# Charge and Shape at a Mixed Helical Surface: Single Substitutions in a Minibinder for a NADAR Domain-Containing Protein

## The chemical problem

The target was a NADAR domain-containing protein, and the site examined on it was chemically mixed. Its helices presented acids (Glu52, Glu65) close to bases (Lys44, Arg55, Arg71), with small or greasy residues between them (Ala64, Ala68, Leu69, Leu72). Neighbouring loops added Leu60, Val73, Lys74 and Phe76. A binder therefore had to bury nonpolar surface while placing each charge opposite a suitable partner. All structures and outcomes described here were computed, and none was measured in an experiment.

Target sequence: MYNIICFHKPEEPNGFLSNWYMSSFSDDEYGEFSSAEQYMMYRKAVFFGDDETARQVMVLSSPAEIKALGRLVKGFDQKLWDENKYEIVKRGVQLKFSQNKELMEHLLSFGGCVFAECSVSDRVWGIGLSMSSPDRFSVKKWRGENLLGRVLTEISGNSYPII

The binder was a 79-residue minibinder with three helices.

Starting design: SEEERSLRLEALVLALVRAQAAGSRAMQKGVVRIFRAQGYPVEDFDDADDGSDPEAVEQEVHDLIRDAMAEVRARRARR

Computed backbone of the complex, before any changes:
């Protein structure tokens, strides 16, 4: 049995956990960012050598537009991305929380828990269930990989359940 | 020019986000077809045949992109 902390939109309770939450952080290798979504899409564009898209990602601030731009990365290879996306996103999320003390304190304040991104449409980063689903509190009923929830759980020093 | 291409890309991205927010599969397909015609492969888009017809909304897609271009020009003038 797990204490499950659910989140979805950046403007809702626990929204600071979302990759769409606006926060400033920097990566010594890759530059400065205004959200974890911007970090992920920049790293994706750089990973596949799409310099045009990488530059455009850095011009935008809207996470919705940045996500849409990430779908346009030239040279994209799903297998290579799947093999690397977890560690890339984990690095960006680690920087977000380690460089924003109030966010890190909030993340750690939940104690022993597992984080779950409640997105119906995102079965990779989220659980495939909404904030209104009672099943969101039952790991065995999740319909997605919850990779962002896993990243957050690990960064907070908690153990992620193996199913 | 590189600046013109960058402006058009930003506008097409904005148009796609607006088509998605409107819930119109036909308009989303229409915008994606224009991306592809301009050399963007758009590999992360569900092309499933759902009966929606992007040609039925061709003028609406054109208007959406024109409006997005105008907004992007305005944004850049404020930067």
């Amino acid at each position: 049995m797990y204490n499950i902390i659910c989140f979805h939109k950046p403007e809702e309770p626990n929204g600071f956990l979302s990759n769409w939450y606006m926060s400033s952080f920097s990566d010594d290798e890759y530059g400065e960012f205004s959200s974890a979504e911007q970090y992920m899409m920049y790293r994706k564009a750089v990973f596949f050598g799409d310099d045009e898209t990488a530059r455009q990602v850095m011009v935008l601030s809207s996470p919705a537009e940045i996500k849409a731009l990430g779908r346009l990365v030239k040279g994209f290879d799903q297998k290579l991305w799947d093999e690397n996306k977890y560690e890339i996103v984990k690095r960006g999320v680690q920087l977000k929380f380690s460089q924003n003390k109030e966010l890190m304190e909030h993340l750690l304040s939940f104690g022993g828990c597992v984080f779950a991104e409640c997105s119906v449409s995102d079965r990779v980063w989220g659980i495939g269930l909404s904030m209104s689903s009672p099943d969101r509190f039952s790991v065995k009923k999740w319909r997605g990989e919850n990779l962002l929830g896993r990243v957050l759980t690990e960064i907070s020093g908690n153990s992620y359940p193996i199913i | 020019s590189e600046e013109e291409r960058s402006l058009r890309l930003e506008a097409l991205v904005l148009a796609l986000v607006r088509a998605q927010a409107a819930g119109s599969r036909a308009m989303q397909k229409g915008v994606v077809r224009i991306f592809r015609a301009q050399g963007y492969p758009v590999e992360d888009f569900d092309d499933a045949d759902d009966g929606s017809d992007p040609e039925a909304v061709e003028q609406e897609v054109h208007d959406l992109i024109r409006d997005a271009m105008a907004e992007v020009r305005a944004r850049r003038a404020r930067r």

In the starting model, the binder's first helix lay along the target's helical surface. Its Val13 and Val17 covered nonpolar patches, and its Glu2 and Arg5 formed salt bridges with the target's Arg55 and Glu52. Phe35 on the second helix and the loop from Pro41 to Asp44 reached the region from Arg71 to Phe76 of the target. Arg75 on the third helix paired with the target's Glu65. Each variant below was compared with the reference, meaning the best design up to that point.

## R5Y in the first helix

The first substitution replaced Arg5 of the binder with tyrosine. In the reference, Arg5 packed against the target's Glu52 and formed a salt bridge with it, although the target's Lys74 placed another positive charge nearby.

The variant came out behind in the prediction, and the starting design remained the reference. The model gave no reliable pose for Tyr5, so its contacts could not be compared. A likely reason is that tyrosine, being neutral, could not replace the salt bridge to the acid.

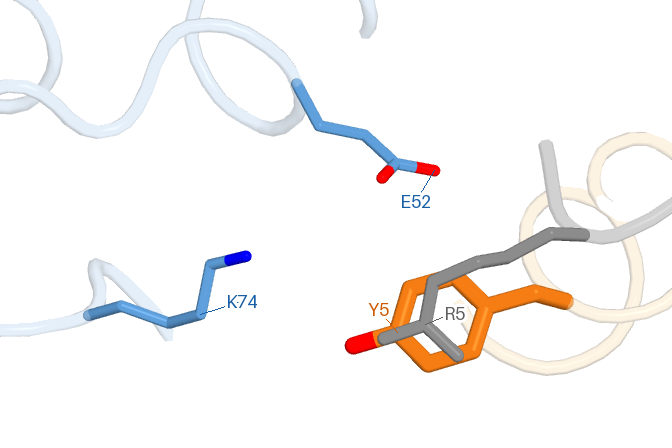
Close-up of R5Y, with the old side chain in gray, the new one in orange and target residues Glu52 and Lys74 in blue. The close-ups each come from a single predicted structure, whose polar contacts are dashed; the description keeps to bonds found in a majority of the models.

## V13K in the first helix

Val13 of the binder was next changed to lysine. The valine sat in the middle of the first helix, packed against the target's Glu65 and Leu69.

The calculation strongly disfavored this variant, and the reference was unchanged. No trustworthy placement was obtained for Lys13 either. The target's Glu65 might have seemed a natural partner for a lysine, but the nearby surface also included nonpolar residues such as Leu69. The cost of burying a charge there probably outweighed any gain from the acid.

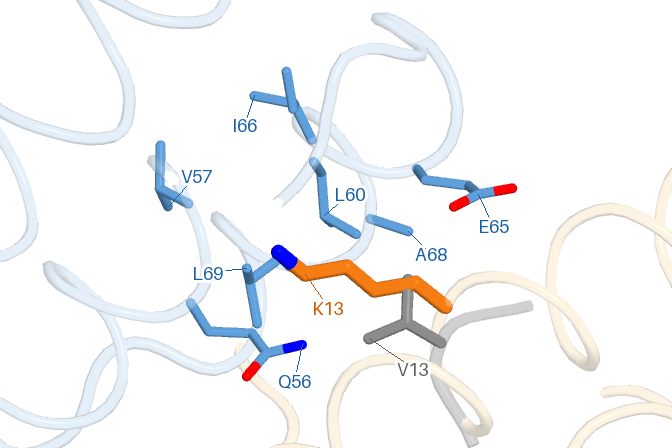
Close-up of V13K laid onto the earlier design's pose, with target residues including Glu65, Ala68 and Leu69.

## E43Q in the loop

This substitution exchanged Glu43, in the loop after the second helix, for glutamine. The two side chains are nearly equal in size, but glutamine has no charge. Glu43 had packed against the target's Phe76 and made no other listed contact.

The predicted binding was much stronger, and E43Q was carried forward as the new reference. Gln43 kept its packing on Phe76 and added packing on Arg71 of the target. Its side chain hydrogen-bonded to the target's Lys44 and to the backbone of Arg71 and Val73, while its own backbone also bonded to Arg71. The neutral amide, which can both donate and accept hydrogen bonds, probably suited this polar, backbone-rich pocket better than a carboxylate.

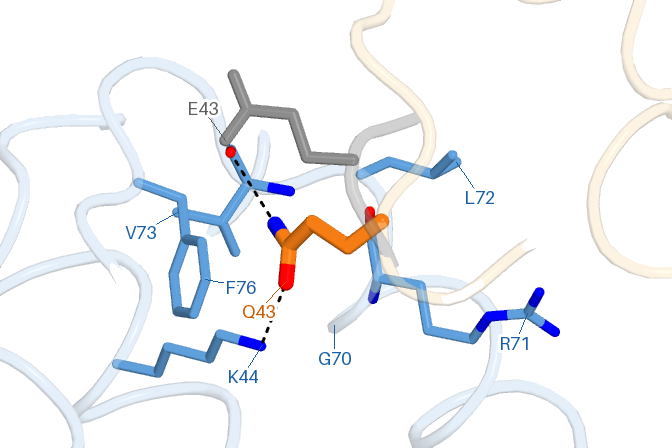
Close-up of E43Q, with target residues including Lys44, Arg71, Val73 and Phe76.

## Q38N in the second helix

Gln38 of the binder was shortened to asparagine. It lay in the second helix and had no steady contact with the target.

The prediction put the variant level with the reference, which therefore stayed in place. Asn38 made no steady target contact either. Elsewhere, the binder's Tyr40 lost its packing on the target's Leu72 and Lys74, yet this brought no clear penalty. The near-neutral result fits a position that does not touch the target directly.

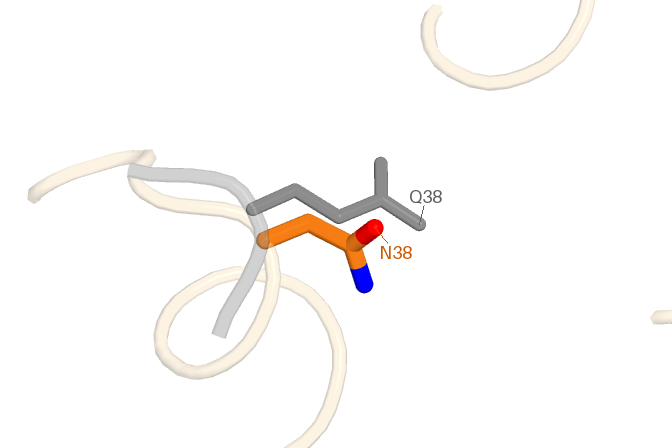
Close-up of Q38N, where no target residue is close enough to be drawn.

## Q20E in the first helix

At position 20, towards the end of the first helix, glutamine was replaced by glutamate. Gln20 had made only marginal contact with the target's Arg71.

The modelled interaction became stronger, by a clear but not dramatic margin, and Q20E joined E43Q in the reference. Glu20 now formed a salt bridge with Arg71. The added negative charge opposite a base is the simplest explanation.

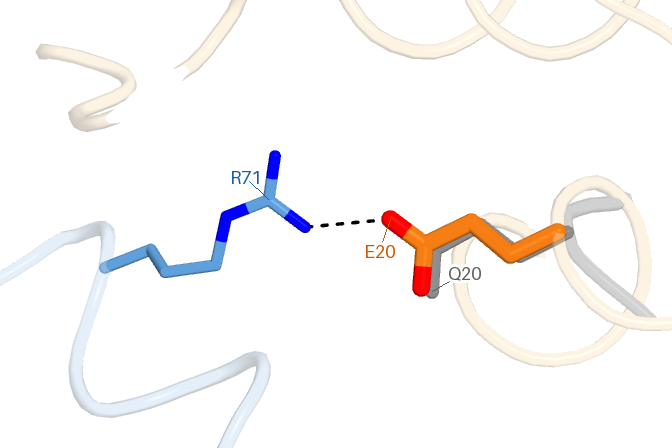
Close-up of Q20E, with target residue Arg71.

## E10A in the first helix

Glu10 of the binder was cut back to alanine. The glutamate packed against the target's Leu60 but also lay near Glu65 of the target, a pairing of like charges.

Predicted binding was far weaker, and the reference was retained. Ala10 held no steady contact with the target. Removing the unfavorable charge did not compensate for the loss, which suggests that the longer side chain's packing on Leu60 mattered more.

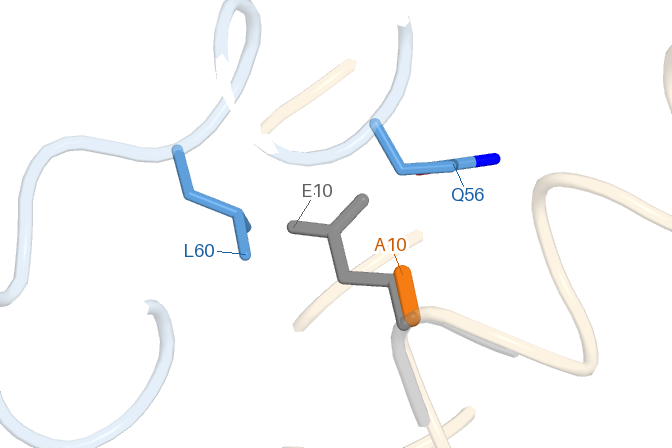
Close-up of E10A, with target residues Gln56 and Leu60.

## Q43A in the loop

Position 43 was revisited by replacing the reference's Gln43 with alanine. This removed most of the side chain that had bonded to Lys44 and to the backbone of Arg71 and Val73 in the target.

The variant fell behind the reference, which still carried Gln43. Ala43 kept one backbone-to-backbone hydrogen bond with the target's Arg71 and some packing on Phe76, but the side-chain hydrogen bonds disappeared. The neighbouring Asp44 of the binder also lost its backbone hydrogen bond to Arg71. The result suggests that the amide group itself contributed, beyond the mere absence of a negative charge.

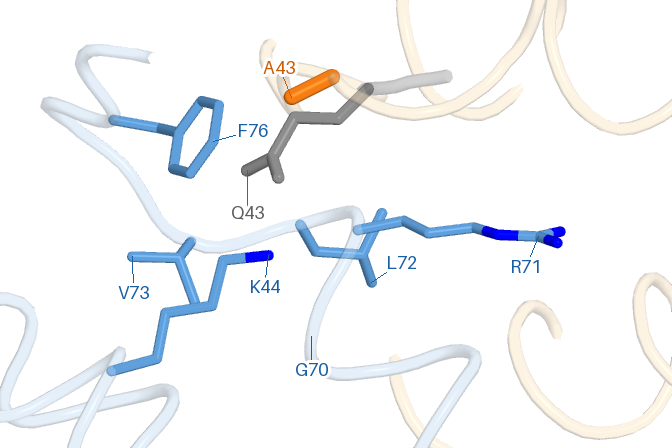
Close-up of Q43A, with target residues including Lys44, Arg71, Val73 and Phe76.

## D44E in the loop

Asp44, the next loop residue, was lengthened to glutamate, which preserved its charge. In the reference its backbone hydrogen-bonded to the target's Arg71.

The calculation found little to separate the two designs, and the reference was kept. Glu44 retained the backbone hydrogen bond, but the modelled pose shifted. The first helix gave up its contacts from Glu2, Arg5 and Ser6 to the target's Arg55, Glu52 and Gln56, and gained packing from Leu12, Val13 and Leu16 on Leu72 and Ala68. These gains and losses may have offset each other.

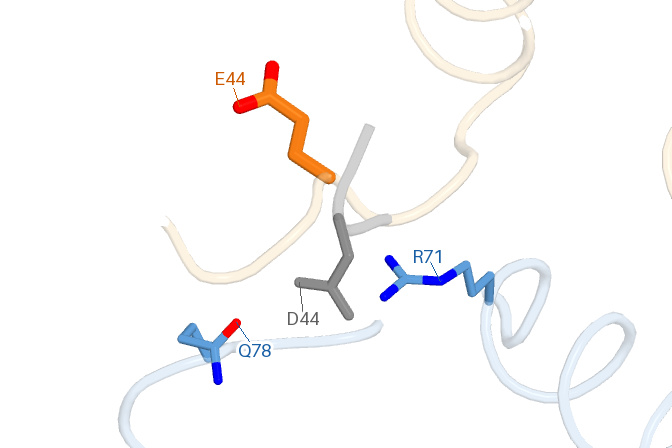
Close-up of D44E, with target residues Arg71 and Gln78.

## F35L in the second helix

Phe35 of the binder was replaced by leucine, which is also nonpolar but smaller and not aromatic. The phenylalanine had packed against the target's Leu72.

The variant came out well ahead in the prediction and became the reference, now carrying E43Q, Q20E and F35L. Leu35 still packed on Leu72. In addition, Tyr40 of the binder packed on and hydrogen-bonded to the target's Glu52, and the backbone of Ser6 bonded to Gln56. The smaller side chain may have allowed a better overall fit, although the contacts do not prove it.

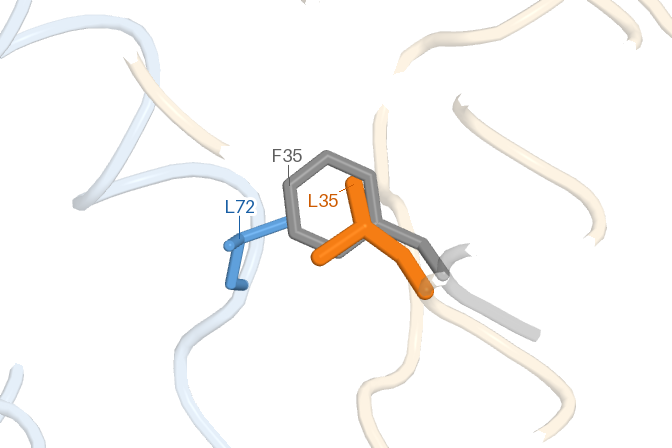
Close-up of F35L, with target residue Leu72.

## E2Q in the first helix

Near the start of the binder, Glu2 was neutralized to glutamine. Glu2 had formed a salt bridge with the target's Arg55.

The prediction scarcely changed, and the reference stood. Gln2 only grazed Arg55, so the salt bridge was gone. Its loss without a clear penalty suggests that this charge pair, at the end of the chain, added little.

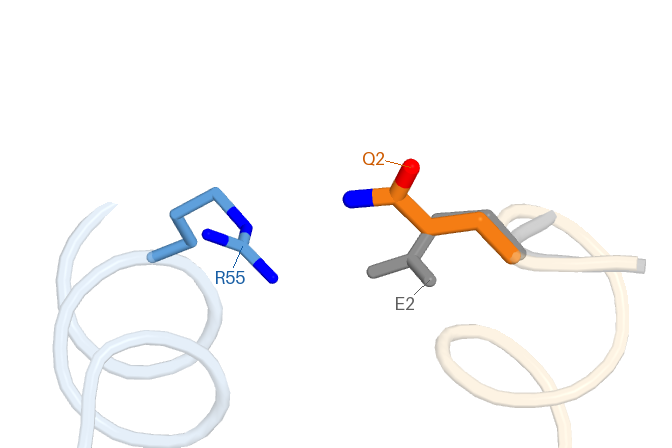
Close-up of E2Q, with target residue Arg55.

## R75M in the third helix

Arg75 was the third helix's one listed contact with the target, a salt bridge to Glu65. Here it became methionine, a long but uncharged side chain.

This variant was heavily disfavored by the calculation and was not adopted. Met75 held no steady target contact. Glu2 also lost its salt bridge, Tyr40 moved its packing from the target's Glu52 to Lys74, and Asp44 lost its backbone bond to Arg71. The missing positive charge opposite Glu65 is the likeliest cause, since losing the Glu2 salt bridge had cost little in E2Q.

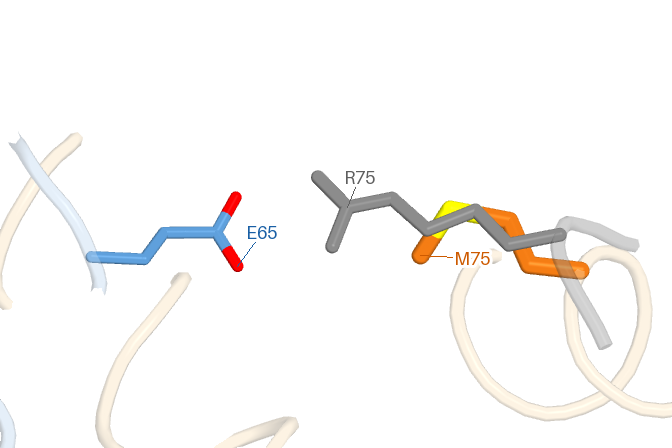
Close-up of R75M, with target residue Glu65.

## V13Y in the first helix

Val13 was tested again, this time with tyrosine, which is bulky and aromatic. The reference valine still packed on the target's Glu65 and Leu69.

Predicted binding dropped sharply, and valine was retained. Tyr13 did pack, but on Ala68, Arg71 and Leu72 of the target, and the whole pose shifted. Contacts from Glu2, Arg5 and Ser6 were lost, while Leu9, Glu10 and Leu14 found new packing. The space beside Val13 was probably too small for an aromatic ring in the original pose.

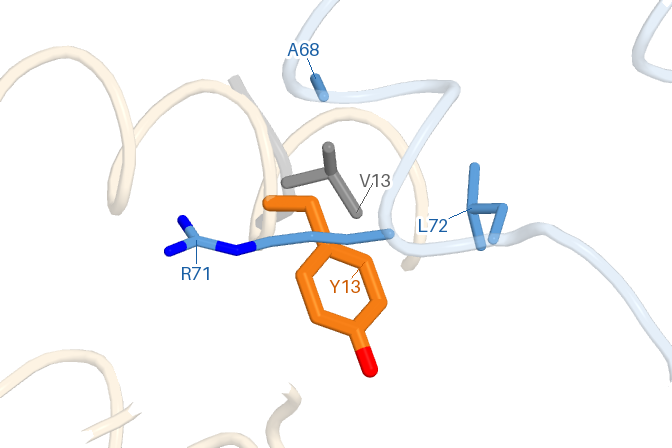
Close-up of V13Y, with the old binder laid onto the new pose and target residues Ala68, Arg71 and Leu72.

## V42Y in the loop

The same exchange, valine to tyrosine, was made at loop position 42. Val42 had packed on the target's Leu72.

The variant ranked behind the reference, which was not replaced. Tyr42 touched more of the target, packing on Ala68, Arg71 and Leu72. However, Glu20 lost its salt bridge with Arg71, and Tyr40 and Pro41 of the binder exchanged or lost contacts. The larger ring probably gained surface at the expense of its neighbours.

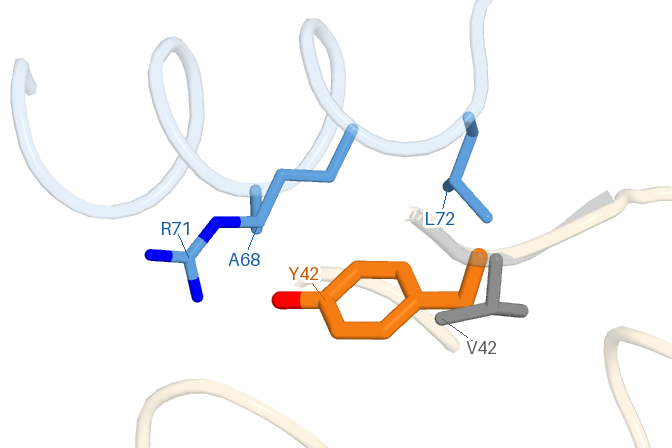
Close-up of V42Y, with target residues Ala68, Arg71 and Leu72.

## P41K in the loop

Pro41 of the binder was changed to lysine. The proline had packed on the target's Leu72 and Lys74.

The outcome was roughly even, and the reference remained. Lys41 made only slight contact with the target's Arg71 and Leu72. Tyr40 moved from Glu52 to Leu72, and Val13 gained packing on Ala68. The contacts do not clearly explain why the loss of proline packing was tolerated.

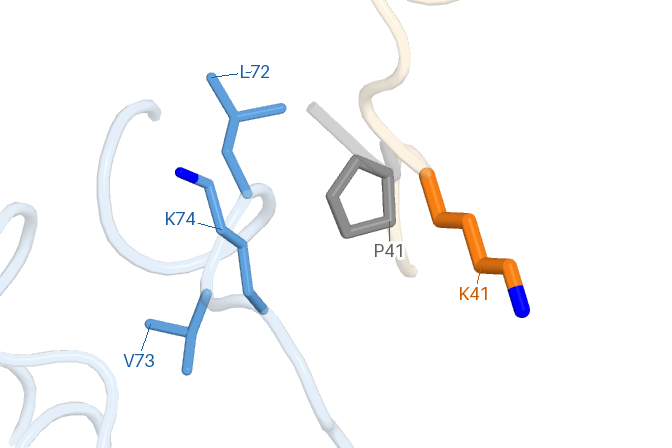
Close-up of P41K, with target residues Leu72, Val73 and Lys74.

## D44Y in the loop

Finally, Asp44 was replaced by tyrosine, exchanging a small acid for a large aromatic residue. The aspartate's listed contact was its backbone hydrogen bond to the target's Arg71.

The variant was predicted to bind about as well as the reference, so Asp44 stayed. Tyr44 lost that backbone bond but packed on the target's Phe76 and Gln78 and hydrogen-bonded to Gln78. New contacts probably balanced the lost one.

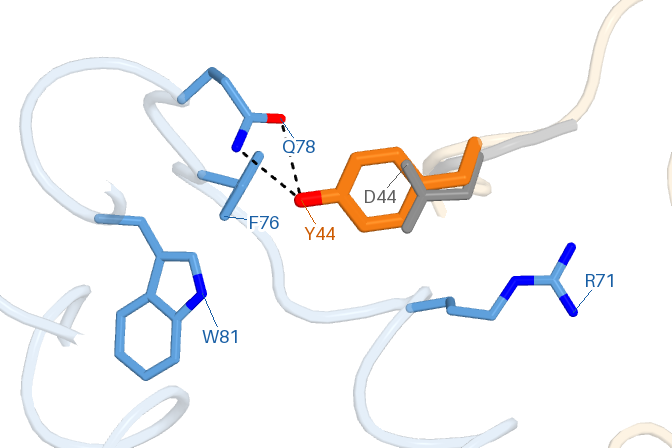
Close-up of D44Y, with target residues including Arg71, Phe76 and Gln78.

## The final design

The best design overall combined E43Q, Q20E and F35L, and its predicted binding was much stronger than that of the starting design.

Final design: SEEERSLRLEALVLALVRAEAAGSRAMQKGVVRILRAQGYPVQDFDDADDGSDPEAVEQEVHDLIRDAMAEVRARRARR

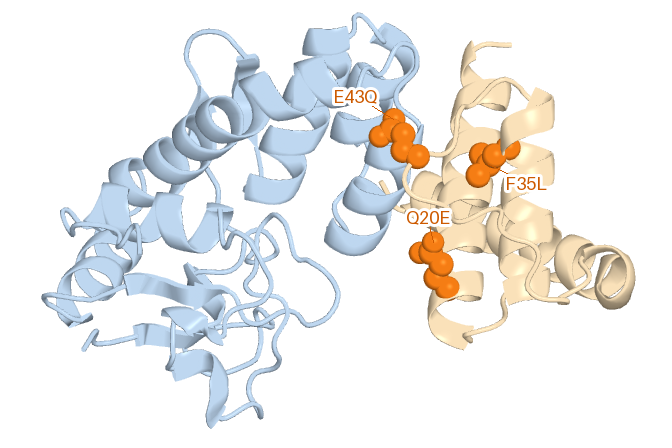
The whole final complex, with the target in pale blue, the binder in pale orange and the side chains that differ from the start as orange spheres.

## What this target wants from a binder

The predictions favored a compact nonpolar core bordered by well-matched charges. At position 13, against the target's Glu65 and Leu69, they favored valine over both a charged lysine and a bulky tyrosine. Position 42, against Leu72, likewise favored valine over tyrosine, and position 35 favored leucine over phenylalanine. Larger side chains could gain contacts and still rank lower.

Charges were favored where they met an opposite partner: arginine at positions 5 and 75, facing the target's Glu52 and Glu65, and glutamate at position 20, facing Arg71. Not every salt bridge carried equal weight, since the one from Glu2 could be lost at little predicted cost. Glu10 was also favored over alanine despite a like charge nearby, probably for its packing on Leu60.

Position 43 called for a neutral side chain able to form hydrogen bonds, as glutamine outranked both glutamate and alanine. Positions 2, 38, 41 and 44 tolerated the substitutions tried, which makes them reasonable places for further variation. The predictions advise against burying a charge at position 13, forcing aromatic bulk into positions 13 or 42, and removing the charges at positions 5 and 75.